The target is a type II toxin-antitoxin system RelE/ParE family toxin from Rhodobacterales, or possibly one domain of it: MPHLRLTRAARTDLREIYAYTYVEWGEQQADSYLDGLEQAMDRVAKGSATIRPLQSKHPNMLKLKQGRHLIVLRETGDDQILVVRVLHERMDIDAHLGGQ

The starting antibody Fv, numbered sequentially along each chain (H: marks heavy, L: light, and unprefixed residues are the target's), is: VH: EVQLVESGGGLVQPGGSLRLSCAASGFTFSKYDFNWVRQAPGKGLEWVSYIYRSDSIIYYADSVKGRFTISRDNAKNSLYLQMNSLRAEDTAVYYCARENPFDPDRRIFDVIYYWGQGTLVTVSS VL: DIVMTQSPLSLPVTPGEPASISCRSSQSLLDSDGYNYLDWYLQKPGQSPQLLIYLGSQRASGVPDRFSGSGSGTDFTLKISRVEAEDVGVYYCMQDYYDFTFGQGTRLEIK

The two are predicted to dock like this:
Amino acid sequence: MPHLRLTRAARTDLREIYAYTYVEWGEQQADSYLDGLEQAMDRVAKGSATIRPLQSKHPNMLKLKQGRHLIVLRETGDDQILVVRVLHERMDIDAHLGGQ
Amino acid sequence: EVQLVESGGGLVQPGGSLRLSCAASGFTFSKYDFNWVRQAPGKGLEWVSYIYRSDSIIYYADSVKGRFTISRDNAKNSLYLQMNSLRAEDTAVYYCARENPFDPDRRIFDVIYYWGQGTLVTVSS
Amino acid sequence: DIVMTQSPLSLPVTPGEPASISCRSSQSLLDSDGYNYLDWYLQKPGQSPQLLIYLGSQRASGVPDRFSGSGSGTDFTLKISRVEAEDVGVYYCMQDYYDFTFGQGTRLEIK
Repeated sequence: MPHLRLTRAARTDLREIYAYTYVEWGEQQADSYLDGLEQAMDRVAKGSATIRPLQSKHPNMLKLKQGRHLIVLRETGDDQILVVRVLHERMDIDAHLGGQ
Repeated sequence: EVQLVESGGGLVQPGGSLRLSCAASGFTFSKYDFNWVRQAPGKGLEWVSYIYRSDSIIYYADSVKGRFTISRDNAKNSLYLQMNSLRAEDTAVYYCARENPFDPDRRIFDVIYYWGQGTLVTVSS
Repeated sequence: DIVMTQSPLSLPVTPGEPASISCRSSQSLLDSDGYNYLDWYLQKPGQSPQLLIYLGSQRASGVPDRFSGSGSGTDFTLKISRVEAEDVGVYYCMQDYYDFTFGQGTRLEIK
């Protein structure tokens, strides 16, 4: 089973998604939406998620779509997967990945 | 208000086991990540382990990997650290720590903000 | 493995004078979101640590404005514009890029 890790930026992304959803649609929707993202990450950790290559300037990036967001991933050594960012699907991915 | 109370520390022989608990109150436990941080007597802080709000994402410091297990029980508002194969260098005060409060109207940064009082683990032959 | 190096390790200061503590990381803490994931903590004698500065430069709630953080990438500085007796303790920088590493600590003392 791959071990899943989050960058601090990815954790911040998740909290901002929660906060935005909370303000726009209330606590129940924010809870439900974050649960969906977390279940997607759990499937990655268990090796049961459909992960696809991310076409970007950054090599070895992967993606998983959940709702309106892309969970951006990178495989690292020792059977670990790093969640690099959680970005809205309409965002410019390369601009938000910076100098990864 | 937010309270984190560690317990379960004590004296144990090398190779022994000990289970630490952190009882939480004053907030919705299941919404937060947690850390264990330790401090050997007269020494600096050393991060030990992290657990995400869902318990599927867990990290350990290399010094404890394979010997320590972090867990959470959201129904009991409790965080745990199972420590096996204890060594003299594991002697420390162990703190549980939680991130800052959620605020939907502000930019939110996931930083360690609340700390318990610590519980002492002494590993001596 | 990110290594955090603080200097000085011991800092005697006369009350009312400024103090400066340096923290260097073995790799950049500037992440893809444009933020520096470097925090500063103070542990006063006999107390648990308390957050002072996060993201390199942001003061935590309730922290006096005599504390300031600066720097980016690998080099960070904590400054106290005028040291007070209550500022005695050990100061730690910490990276939290995706796991956590503390510096060795800087002991600030009144001389």

Every structure and binding outcome here comes from prediction, not from measurement.

How does L:D96R + L:D99E affect recognition of the target? Recognition is predicted to suffer badly. These CDR-L3 aspartates form salt bridges with R8 and R5 respectively, and the mutant cannot be placed on the target with confidence. Putting an arginine opposite R8 plausibly turns attraction into repulsion, though the two mutations are not tested separately. The starting design remains the reference.

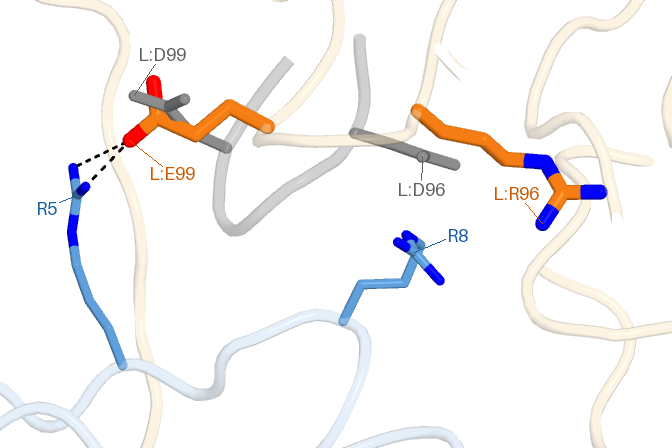
L:D96R + L:D99E with R5 and R8; in the close-ups, old side chains are gray, new ones orange and target residues blue. Dashes in these pictures mark polar contacts in a single prediction; the description keeps to bonds found in a majority of the models.

What is the net effect on binding of H:D33E + H:S54R? A predicted gain. In CDR-H1, H:D33 only grazes R11, while the longer glutamate forms a salt bridge with it. In CDR-H2, H:S54 has no lasting contact, while arginine pairs with D35 and D42 and packs against E38 and D42. Both appear to match a charged patch, although H:D110 loses its bridge to R11 and L:D99 its bridge to R5. This variant becomes the reference.

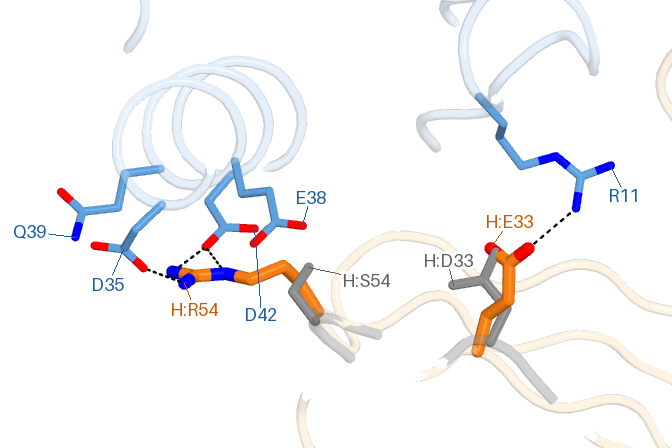
H:D33E + H:S54R with R11, D35, E38, Q39 and D42.

If the reference acquires H:F102Y + L:D31P, which way does binding move? Downward, by prediction. H:F102 in CDR-H3 rests on Y18, A19 and Y22 of a target helix, and L:D31 in CDR-L1 rests on A9. Neither replacement keeps a stable contact, and the pose shifts. The added hydroxyl may suit that largely nonpolar patch poorly, or proline may distort its loop. The reference is unchanged.

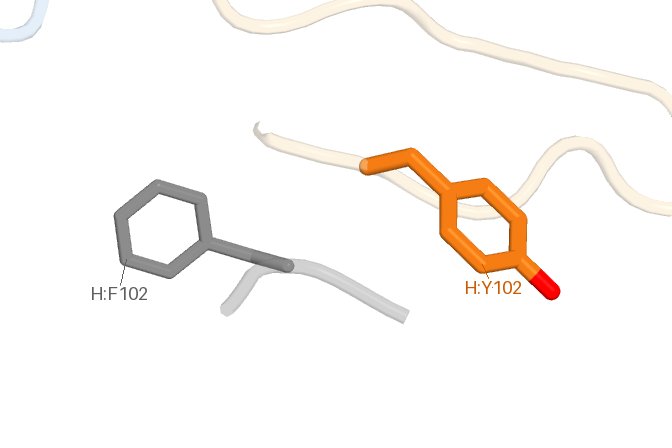
H:F102Y, with the old binder laid onto the new pose and no target residue close enough to draw.

What does H:I58R + L:Y97D do to recognition? In the model, it looks essentially the same. H:I58 in CDR-H2 merely brushes L4, so little is lost when arginine makes no lasting contact. L:Y97 in CDR-L3 hydrogen-bonds to R8 backbone to backbone, and aspartate keeps that bond, which probably explains the tolerance. Neither mutation is carried forward.

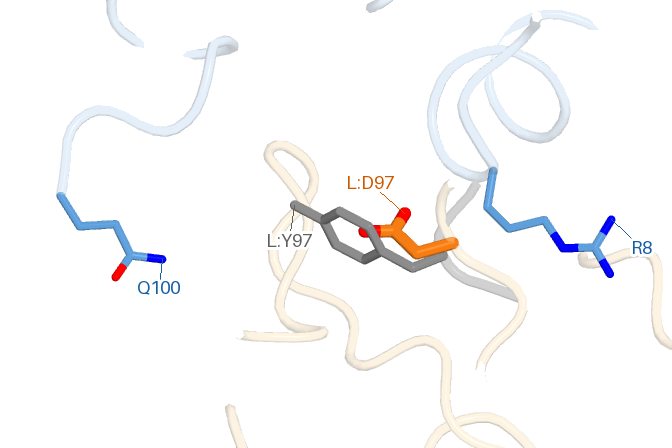
L:Y97D with R8 and Q100.

Where does H:K31N + L:S32Q leave binding on balance? At a predicted net loss. H:K31 in CDR-H1 bridges to E27 and D31, whereas neutral asparagine only grazes R15. L:S32 in CDR-L1 hydrogen-bonds to R85 and the backbone of H96 and packs on L97, whereas glutamine just rests on G98. H:F102 also loses its helix patch. Any of these losses could contribute, and the reference stays.

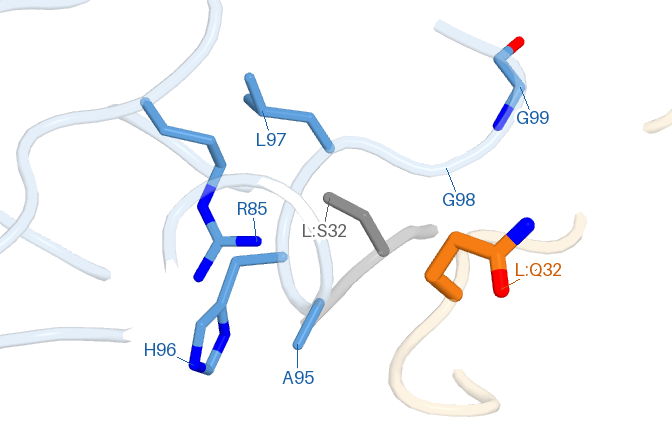
L:S32Q with R85 and the stretch from A95 to G99.

Suppose the reference takes on L:Y35K + L:Y97N: which direction does binding go? Upward, the prediction says. L:Y35 in CDR-L1 packs on T12 and hydrogen-bonds to E16, while lysine makes a salt bridge with E16. L:N97 gives up the backbone bond to R8 and only skims T7, R8 and R11, but L:D31 and L:D96 gain hydrogen bonds to A9 and R11. The charge pair or this resettling may be responsible. Both mutations join the reference.

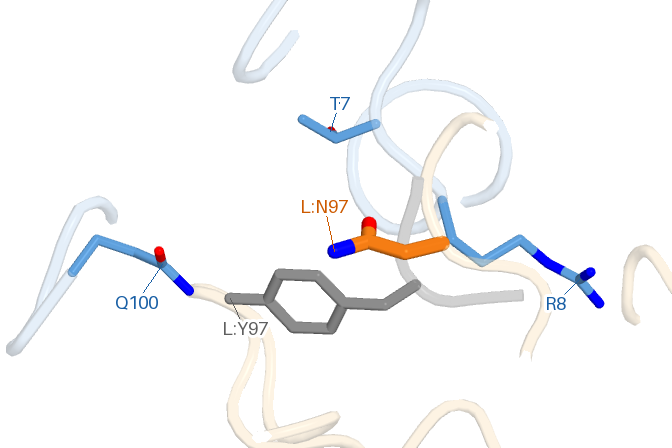
L:Y97N with T7, R8 and Q100.

How well is the target recognised after H:Y52L + L:D33N? Far less well, according to the prediction. H:Y52 in CDR-H2 packs on L6 and E38 and hydrogen-bonds to E38. Leucine, shorter and without a hydroxyl, holds neither. In CDR-L1, the change at L:33 trades packing on A9 for a glancing touch on T12. The tyrosine looks the larger loss, though this round cannot separate them. The pair is dropped.

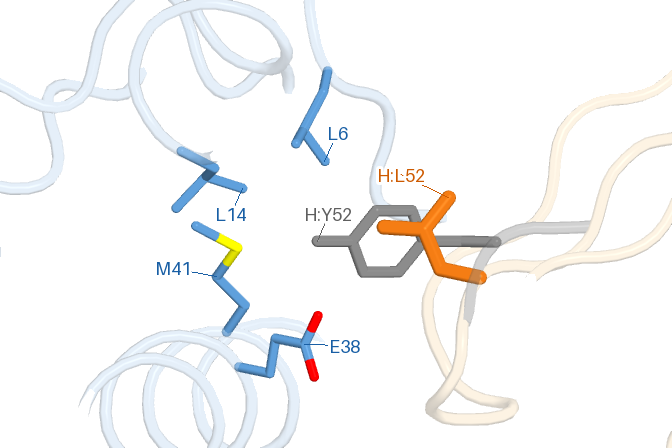
H:Y52L with L6, L14, E38 and M41.

What is the net result of H:F109Y + L:A60D? A computed gain in binding. H:F109 in CDR-H3 has no stable contact in the reference, while tyrosine packs on R15 and E16 and makes a backbone hydrogen bond to R8. H:E99 and H:D110 also gain bridges to R15 and R8. A more polar ring may suit this charged surface. L:60 in CDR-L2 makes no lasting contact either way, but could act indirectly. This becomes the new reference.

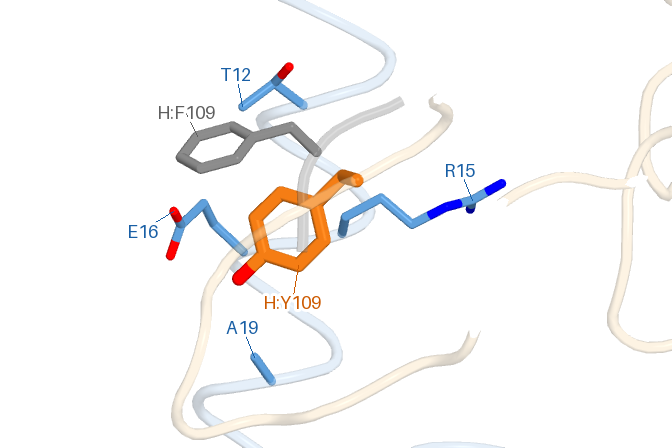
H:F109Y with T12, R15, E16 and A19.

Which way would H:D55L + L:S32R push binding? Steeply downward, in the model. Leucine at H:55 in CDR-H2 adds packing on E38, M41 and D42 where aspartate had none, but H:R54 loses its bridge to D42 and H:S56 its hydrogen bond. L:R32 abandons the serine's hydrogen bonds to R85, packs on V84 and sits near the like-charged R74. New packing apparently fails to repay the lost polar contacts, and the reference stands.

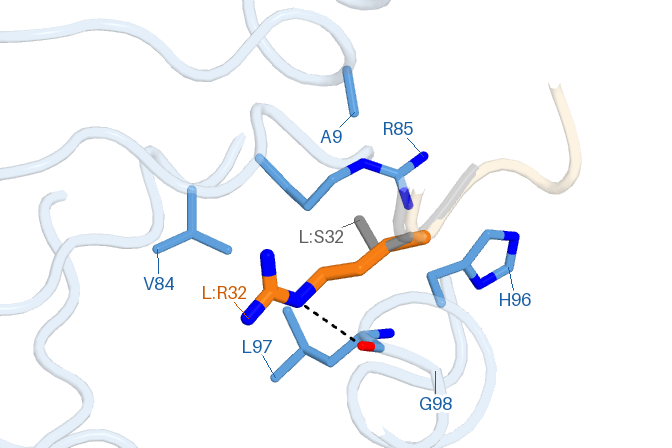
L:S32R with A9, V84, R85, H96, L97 and G98.

How does recognition respond to H:S56Y + L:D31K? It is predicted to suffer greatly. In CDR-H2, tyrosine replaces the serine's hydrogen bond to D42 with one to the E38 backbone, and packs on L4, M41, D42 and A45. L:K31, however, loses the aspartate's bonds to the backbone of R8 and A9, and H:D110 and L:D96 each lose a link to R8. The weakened hold around R8 is a plausible cause. Neither mutation is kept.

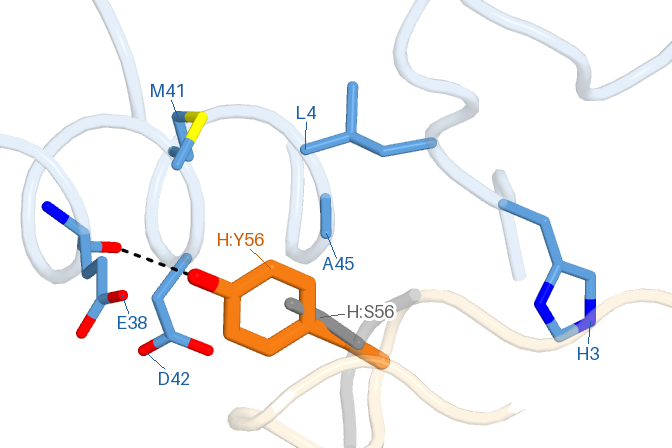
H:S56Y with H3, L4, E38, M41, D42 and A45.

What net change in binding follows H:E33F + L:Y98W? A large predicted loss. H:E33 now bridges both R11 and R15, while uncharged phenylalanine only brushes them, and H:Y50 stops packing on R11. In CDR-L3, L:Y98 has no lasting contact and tryptophan scarcely reaches R5. Losing the acid between two arginines is the likelier explanation. The reference is retained.

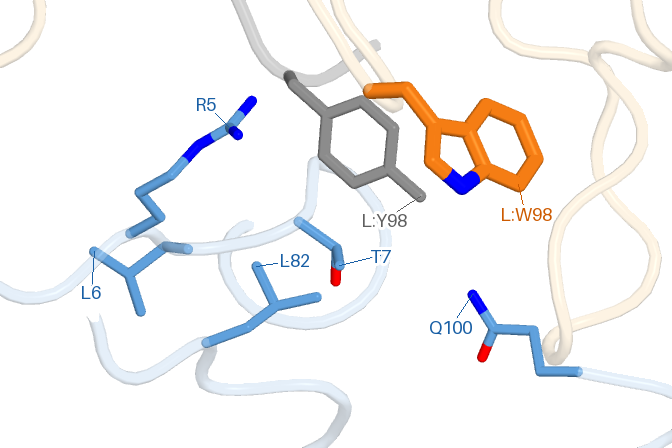
L:Y98W with R5, L6, T7, L82 and Q100.

With H:Y52V + H:F102L added to the reference, where does binding head? Far downward, most likely, going by the model. Valine keeps none of the tyrosine's contacts with L6 and E38, and leucine keeps none of the phenylalanine's with Y18, A19 and Y22. H:P104 comes off Y22 too. Both replacements are hydrophobic, which suggests that reach and shape matter at these sites. The pair is discarded.

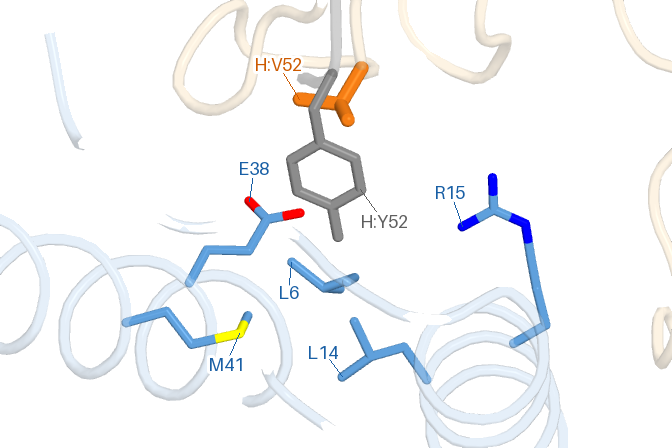
H:Y52V with L6, L14, R15, E38 and M41.

What effect does H:K31F + H:R54N have on recognition? The predicted damage is severe. In the reference, H:K31 pairs with E27 and D31, and H:R54 with D35, E38 and D42. The mutant yields no trustworthy pose, so its contacts cannot be read, but removing two positive charges from this acidic surface is a reasonable explanation. The reference stays in place.

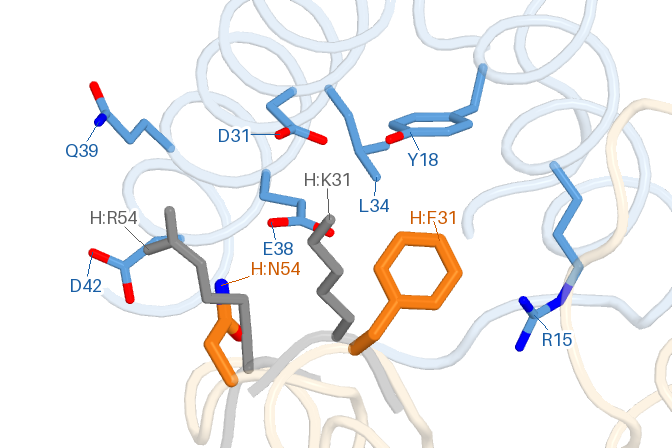
H:K31F + H:R54N with R15, Y18, D31, L34, E38, Q39 and D42.

What does H:F102V + H:Y109F amount to for binding? A net loss, as computed. Valine leaves the Y18, A19 and Y22 patch, as tyrosine and leucine did in earlier rounds. Phenylalanine at H:109 only grazes T12, giving up the tyrosine's contacts with R8, R15 and E16. Since both CDR-H3 sites disengage together, the hydroxyl's own worth remains unsettled. Neither mutation goes forward.

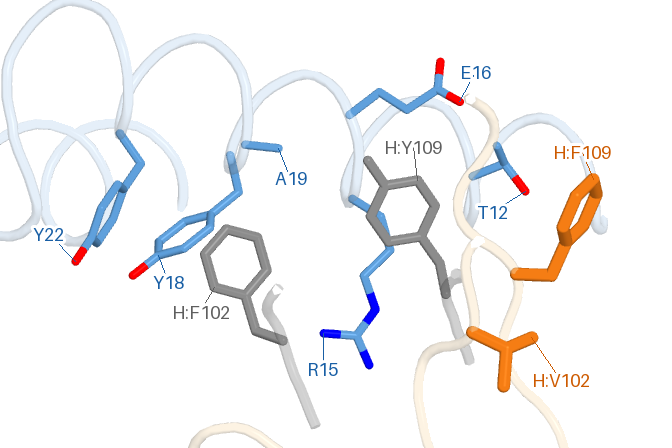
H:F102V + H:Y109F with T12, R15, E16, Y18, A19 and Y22.

If the reference gains L:D33K + L:Y37N, which way does binding shift? Probably nowhere, as the prediction stays about flat. In CDR-L1, lysine keeps the packing on A9, adds T12 and R85, and bridges to D13 and E16, but lies close to R85's positive charge. Asparagine still packs on R8 but lacks the tyrosine's hydrogen bond to T12. Gains and losses seem to cancel, and the reference is unchanged.

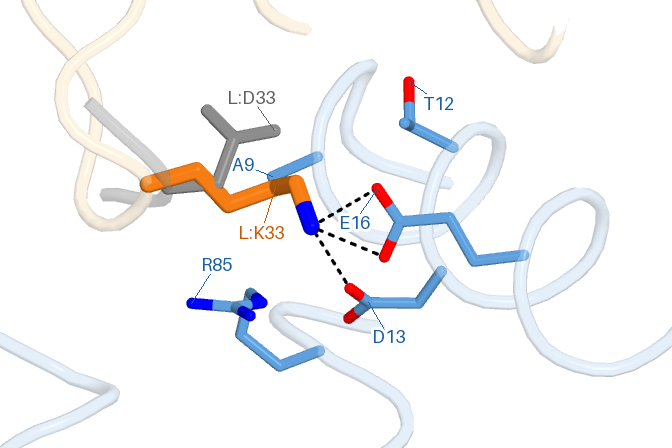
L:D33K with A9, T12, D13, E16 and R85.

How does recognition fare with H:R54K + L:S32L? It is predicted to suffer. Lysine keeps the bridge to D35 and packing on E38, but not the bridges to E38 and D42, perhaps because it lacks arginine's broad guanidinium group. Leucine exchanges the serine's hydrogen bonds to R85 for packing on V84 and L97. Either change could be costly, and the reference holds.

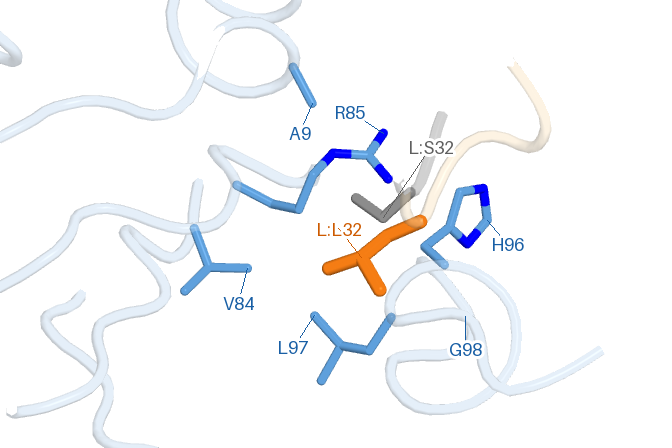
L:S32L with A9, V84, R85, H96, L97 and G98.

The best design overall carries H:D33E + H:S54R + H:F109Y + L:Y35K + L:A60D + L:Y97N. It has a confidently modelled interface and is predicted to bind far better than the start: VH: EVQLVESGGGLVQPGGSLRLSCAASGFTFSKYEFNWVRQAPGKGLEWVSYIYRRDSIIYYADSVKGRFTISRDNAKNSLYLQMNSLRAEDTAVYYCARENPFDPDRRIYDVIYYWGQGTLVTVSS VL: DIVMTQSPLSLPVTPGEPASISCRSSQSLLDSDGKNYLDWYLQKPGQSPQLLIYLGSQRDSGVPDRFSGSGSGTDFTLKISRVEAEDVGVYYCMQDNYDFTFGQGTRLEIK

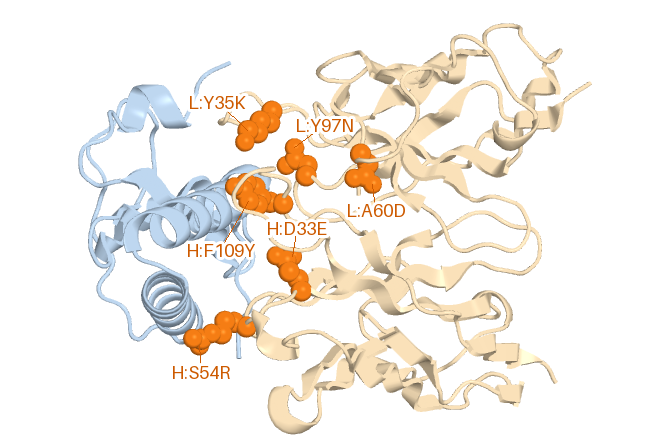
The final complex, with the target pale blue, the binder pale orange and side chains that differ from the start as orange spheres.

Because the mutations come in pairs, what this target wants is inferred from contacts and recurring patterns. The predictions favor matching its two charged surfaces. The basic stretch of R8, R11 and R15 takes acids at H:33, H:99, H:110 and L:96, with L:D31 bonding to the backbone beside them. The acidic surface takes lysine at H:31 for E27 and D31, and arginine at H:53 and H:54 for D35, E38 and D42.

They also favor aromatic rings in particular places: tyrosine at H:52 against L6 and E38, phenylalanine at H:102 on Y18, A19 and Y22, and tyrosine at H:109 along R15 and E16. Small, hydrogen-bonding serines suit L:32 by R85 and H:56 by D42, while L:97 tolerates varied side chains. The predictions argue against neutralising or reversing the paired charges, shrinking the rings at H:52 and H:102, and adding bulk at the expense of established polar contacts.